# Recognition of a Bacteroidales ASCH domain-containing protein by a minibinder

A polar, loop-rich surface is difficult to bind, because every buried charge or amide must be compensated for the water it loses. The site on this ASCH domain-containing protein from Bacteroidales posed that problem, with asparagines and charged residues lying among a few nonpolar and aromatic side chains.

Target sequence: MVTIRESDKIIFVNIKNSYEALRNNDRSNPLYRDSVYNCTIKYWRIANEKASAATHILGCYKGKVIEVVRIKSVSSVPSGEYAGRKIFEGIEERQSPYMGLDIRELFDRLANFNTKYWNF

Starting minibinder, 94 residues: SQAEEEAFERVVQAVRSYLRYLKGEPDSPQLRRLRRRVRRLLERLERAGATEGGYAVLEEVMAALAEADKEDKSEDAVDLRAHIRRRYRELLAQ

The predicted pose of the binder on its target:
């Protein structure tokens, strides 16, 4: 059982549809991103306060963490179809103890979530 | 024209991406109905192409999206439907 550090302010994001577009090489799909990293860091409707406080963003597929990013910078898309959404640039931590975490153990209701927050 | 036919195909591609999303979502009676309706509309679009019949089918697609807006408010679904609408506007501008 992985214990989440109290200092880690985590955004969990549901990357199911973008990850499936990636796996299917569905480049015309507007949800397509060219890596699991880009599926995880782009393009999220997250309030500025939470975005600036977050230490980690974790990509979730079918209730399990498949990507861990330690956030280094946060920016907003300036214009276009994703205007105002956040990008969370950072360092992939593939050896993180959070890899493989089953977030169904942390949250009671997960149906069709977009984002979940821990330690905010 | 060729440009019109290419723009029509981009709408078809957008509808196809939305159908893939619908196939991957958890079952509900509303979702099953929407999936069947979009699947049948896509088949009709593919047959008709950029003809008077194809444009009529696109009007039915827009009606289906309006109903879907009420039933599926997930951010991915909203984005996929917005993409269809954008490609449709581009087609009508041809």

All structures and outcomes described here were computed, and remain plausible predictions untested by measurement.

Initially, the binder's fourth helix supplied most of the interface. Its Leu80 and His83 rested against target Pro30, while Glu75 and Asp76 hydrogen-bonded to target Asn114 and Asn17, respectively. Binder Asp79 and Arg86 formed salt bridges with target Arg85 and Glu81. From the first helix, Arg20 paired with target Asp26, and Tyr21 lay against target Asn17.

## Ser74Asn + Val78Glu

The first step, Ser74Asn + Val78Glu, was predicted to boost binding over the starting design. Neither original residue had engaged the target consistently. Asn74, in the loop before helix 4, now hydrogen-bonded to target Asn112, including its backbone, and Glu78 on the helix formed a salt bridge with target Arg45. Both found complementary partners, so either may have supplied the gain. This variant became the current lead.

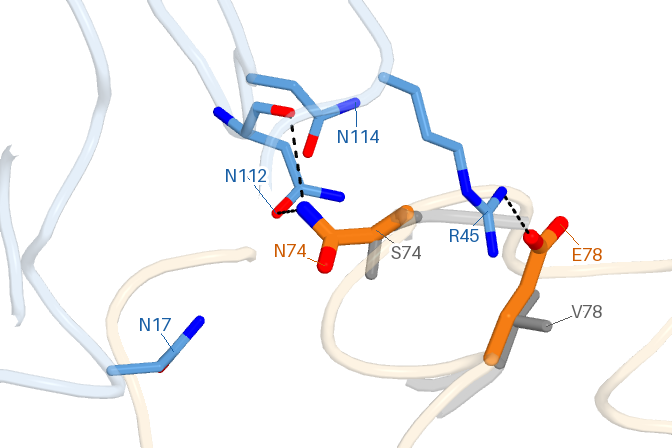
Ser74Asn + Val78Glu, with old side chains in gray, new ones in orange, and target Asn17, Arg45, Asn112 and Asn114 in blue. Here and below, any dashes link polar atoms that lie close in one sampled model; the text follows the consensus of the predictions, so the two can differ.

## Arg20Ile + Leu80Val

With Arg20Ile + Leu80Val, the modelled interface deteriorated sharply. Isoleucine could not sustain the salt bridge to target Asp26 and merely grazed it. Valine still met target Pro30 and Leu31, though with less nonpolar surface to offer. The lost charge pair, the smaller side chain or both could have been responsible.

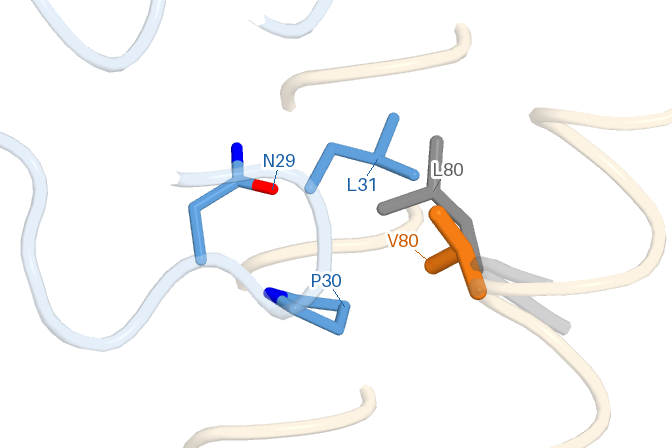
Leu80Val beside target Asn29, Pro30 and Leu31.

## Leu80Ser

Leu80Ser alone was predicted to diminish binding greatly. Leucine had covered target Pro30 and Leu31, whereas the serine variant could not be placed reliably on the target. A small hydroxyl side chain was presumably a poor match for this hydrophobic patch.

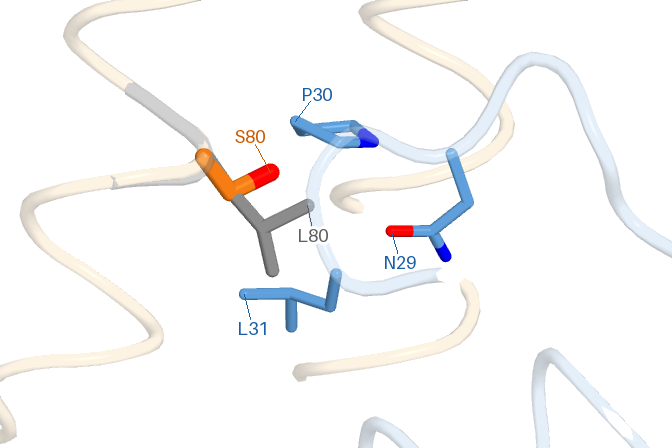
Leu80Ser, laid onto the earlier pose, near target Asn29, Pro30 and Leu31.

## Glu75Arg

The charge reversal Glu75Arg improved the modelled interface. At the start of helix 4, glutamate had lain against target Arg45 and Asn114. Arginine hydrogen-bonded to the backbone of target Lys42 and Tyr43 and stretched along Trp44, Arg45 and Arg85, while its own backbone bonded to target Asn114. Elsewhere, binder Tyr21 gained a hydrogen bond to target Asn112, and binder Asp79 lost a salt bridge to target Arg45.

Target Arg33 and Arg85 were close enough to repel the new charge. A guanidinium group is well suited to backbone carbonyls, however, and those bonds and the added packing probably outweighed the repulsion. The substitution was carried forward.

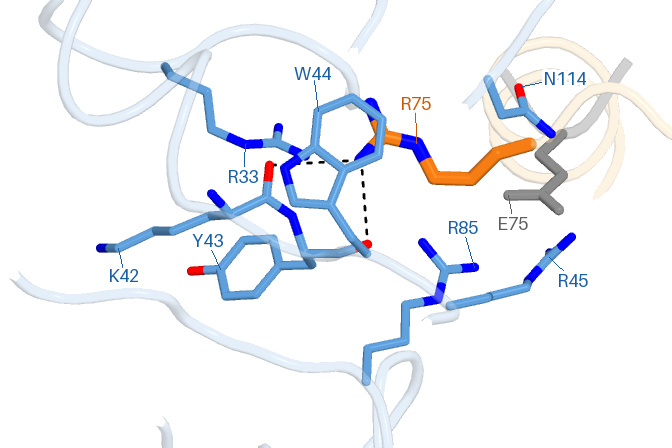
Glu75Arg among target Arg33, Lys42, Tyr43, Trp44, Arg45, Arg85 and Asn114.

## His83Glu

After His83Glu, predicted binding diminished steeply. The histidine ring on helix 4 had leaned on target Pro30, and no dependable arrangement of the complex emerged with glutamate. A strongly hydrated carboxylate was probably ill suited to covering a nonpolar proline ring.

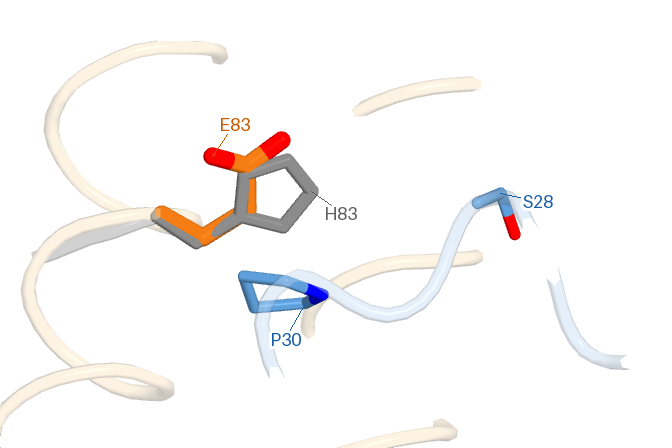
His83Glu, superimposed on the earlier pose, with target Ser28 and Pro30.

## Glu78Ala + Asp79Ala

Glu78Ala + Asp79Ala caused a large deterioration of the modelled interface. Helix 4 lost its salt bridges to target Arg45 and Arg85, along with the contact between Asp79 and target Tyr82. Some hydrogen bonding to target Asn112 also disappeared. The acids likely served to balance this basic region, although their separate shares were not resolved.

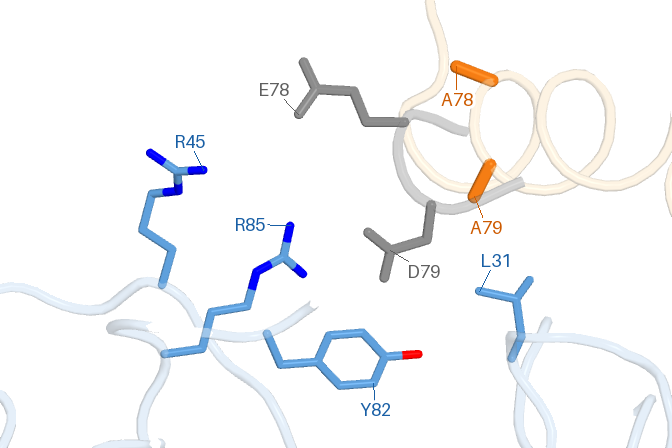
Glu78Ala + Asp79Ala facing target Leu31, Arg45, Tyr82 and Arg85.

## Ala68Gly

Ala68Gly left predicted binding essentially unchanged. Neither residue at this helix 3 position made lasting contact with the target, consistent with the neutral result. The current lead kept its alanine.

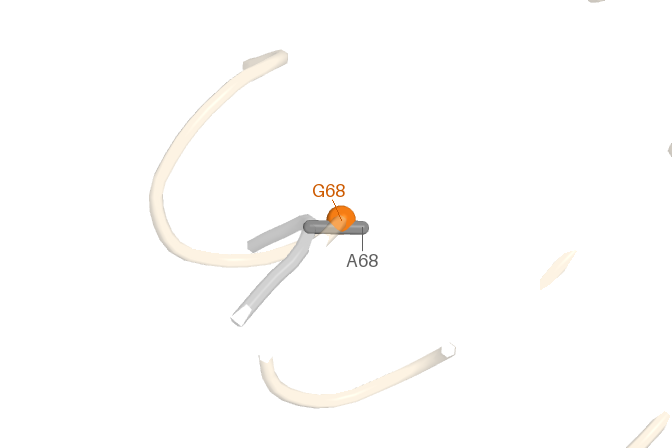
Ala68Gly, with no target residue near enough to draw.

## Gly24Pro + Arg75Lys

The pair Gly24Pro + Arg75Lys was predicted to diminish binding severely. Lysine stayed against target Trp44 and Arg45, still near the like charge of Arg85, but made none of arginine's hydrogen bonds. Proline, in the loop after helix 1, gave up glycine's faint contact with target Lys16 and may have strained the turn. Either substitution could have contributed.

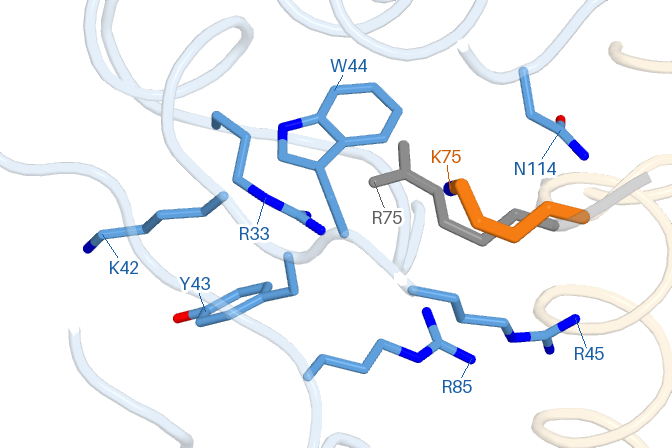
Arg75Lys amid target residues including Tyr43, Trp44, Arg45 and Arg85.

## Asp76Glu + Arg86Met

When Asp76Glu + Arg86Met was introduced into helix 4, the modelled interface deteriorated badly. Asp76 had hydrogen-bonded to target Asn17 and touched target Leu31, and Arg86 had paired with target Glu81. The variant's placement was too uncertain to assign new contacts. Lengthening the acid may have misaligned it, and methionine had no charge for a salt bridge.

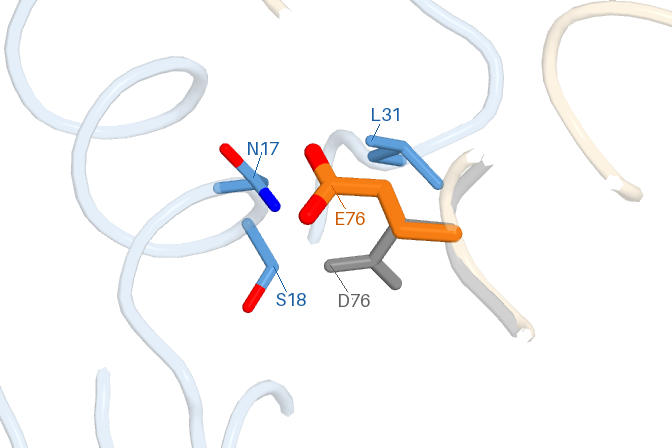
Asp76Glu, overlaid on the earlier pose, beside target Asn17, Ser18 and Leu31.

## Lys23Glu + Glu52Ala

Lys23Glu + Glu52Ala was predicted to boost binding. These positions, in helices 1 and 3, had no persistent target contact before or after, and the only change noted was that binder Pro26 left target Asn112. The contacts therefore did not explain the gain. Both substitutions entered the current lead.

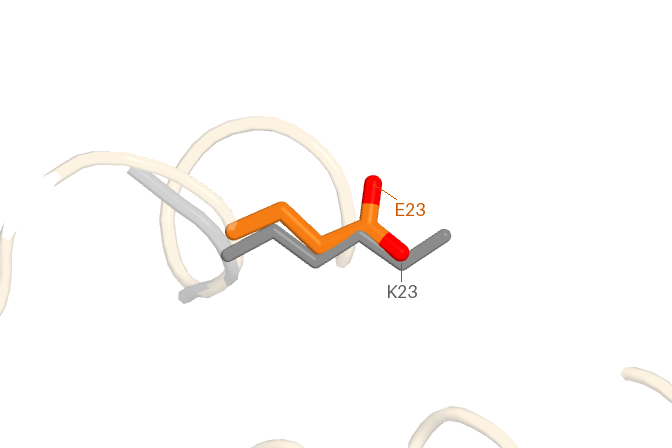
Lys23Glu, with no target residue within drawing range.

## Asn74Gly + Arg75Glu

Following Asn74Gly + Arg75Glu, the modelled interface deteriorated greatly. Glycine lacked the amide that had bonded to target Asn112. Glutamate touched target Arg45 and Asn114 but no longer reached Trp44 or the Tyr43 backbone. Binder Tyr21 and Asp72 also lost hydrogen bonds to target Asn112, suggesting an interdependent polar network.

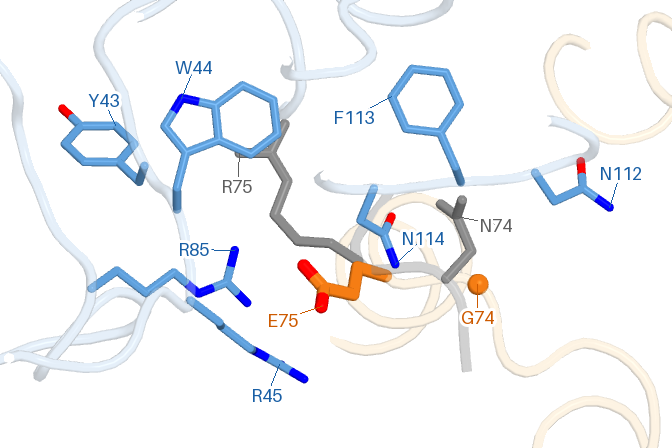
Asn74Gly + Arg75Glu near target residues including Tyr43, Trp44, Arg45, Asn112 and Asn114.

## Arg20Ala + Leu80Tyr

Arg20Ala + Leu80Tyr strongly diminished predicted binding. Tyrosine preserved contact with target Pro30 and Leu31 and added a hydrogen bond to Asn29, but alanine abandoned the salt bridge to target Asp26, and contacts around target Asn112 thinned. As with Arg20Ile + Leu80Val, the loss of arginine could not be separated from the altered size at position 80.

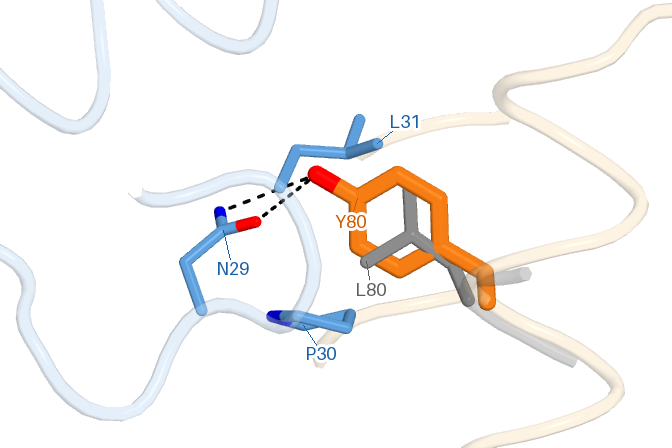
Leu80Tyr next to target Asn29, Pro30 and Leu31.

## Asn74Lys + Glu78Gln

With Asn74Lys + Glu78Gln, binding was predicted to diminish by a wide margin. Lysine touched target Asn112 without asparagine's hydrogen bonds, and binder Tyr21 and Asp72 lost theirs to the same residue. Glutamine reduced the salt bridge with target Arg45 to a hydrogen bond. Keeping the same neighbours was apparently insufficient once the chemistry changed.

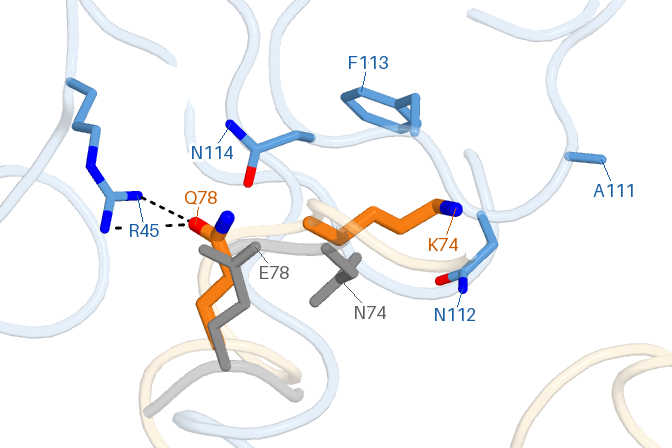
Asn74Lys + Glu78Gln with target Arg45, Ala111, Asn112, Phe113 and Asn114.

## Arg75Glu

On its own, Arg75Glu made the modelled interface deteriorate. The backbone bond to target Asn114 survived, but contacts with target Tyr43, Trp44 and Arg85 did not, and a restored salt bridge from binder Asp79 to target Arg45 evidently failed to compensate. The decline was smaller than with Asn74Gly + Arg75Glu, implying that removing Asn74 had carried its own cost.

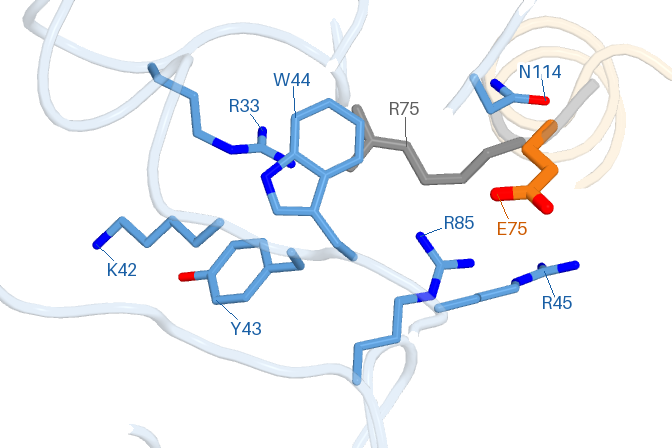
Arg75Glu among target residues including Arg33, Tyr43, Trp44, Arg45 and Arg85.

## Asp27Ser + Arg75Lys

Asp27Ser + Arg75Lys was predicted to diminish binding sharply. Binder loop position 27 had no regular target partner in either form. Lysine again lay along target Trp44 and Arg45 without arginine's hydrogen bonds. An uncompensated positive charge near target Arg85 was a plausible cause, although an indirect effect of Asp27Ser remained possible.

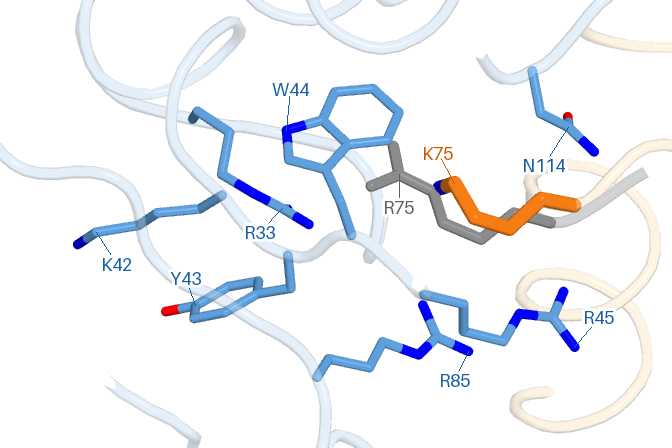
Arg75Lys beside target residues including Tyr43, Trp44, Arg45 and Arg85.

## Gly24Leu + Lys73Met

The loop substitutions Gly24Leu + Lys73Met brought a severe deterioration of the modelled interface. Leucine exchanged a marginal contact with target Lys16 for packing against target Glu20, while methionine lost lysine's light touch on target Arg45 and Asn114. Binder Asp72, Asn74 and Arg75 each lost an interaction with target Asn112 or Asn114, perhaps because the loops shifted.

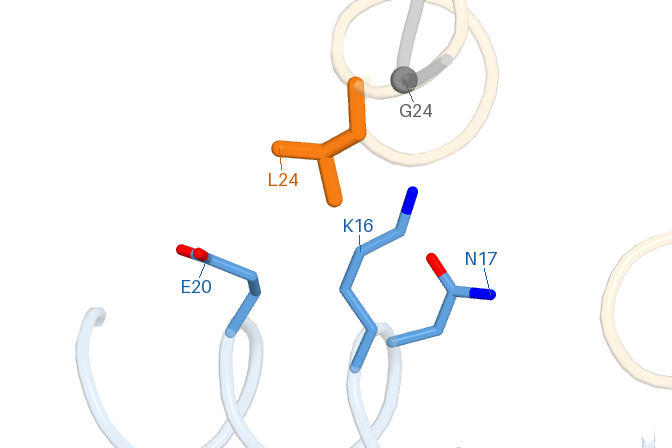
Gly24Leu near target Lys16, Asn17 and Glu20.

## Glu78Asp

Glu78Asp diminished predicted binding. Both acids formed the salt bridge from helix 4 to target Arg45, so the contacts gave no clear explanation. The shorter side chain may have reached its partner with poorer geometry, or favored the helix less. The current lead retained glutamate.

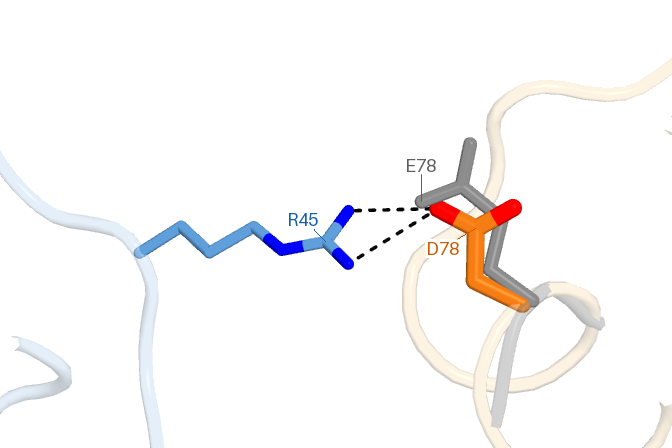
Glu78Asp opposite target Arg45.

## What the target wants from a binder

The best design carried Lys23Glu + Glu52Ala + Ser74Asn + Glu75Arg + Val78Glu. Its interface was modelled with confidence, and it was predicted to bind far better than the starting design.

Final sequence: SQAEEEAFERVVQAVRSYLRYLEGEPDSPQLRRLRRRVRRLLERLERAGATAGGYAVLEEVMAALAEADKEDKNRDAEDLRAHIRRRYRELLAQ

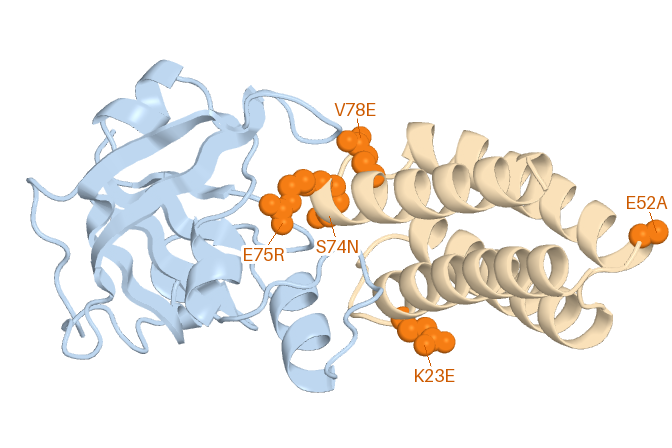
The final complex, with the target in pale blue, the binder in pale orange, and side chains that differ from the start as orange spheres.

The predictions favored an interface carried by helix 4 and the preceding loop. The clearest preference was for arginine at binder position 75, where it bonded to the target's Tyr43 backbone and lay along Trp44 despite nearby positive charges. Around it, they favored an asparagine amide at 74 for target Asn112, glutamate over aspartate at 78 for target Arg45, and leucine at 80 and histidine at 83 over the target's Pro30 region.

Evidence from paired substitutions, and thus less certain, supported keeping binder Asp76 for target Asn17, and binder Arg20, Asp79 and Arg86 for salt bridges to target Asp26, Arg85 and Glu81, respectively.

The predictions disfavored glutamate at binder position 75 or 83 and serine at 80, as well as every tested combination that put lysine at 75 or replaced Gly24. Overall, they favored side chains whose reach and hydrogen-bonding groups fitted a specific partner, and charge alone was an unreliable guide.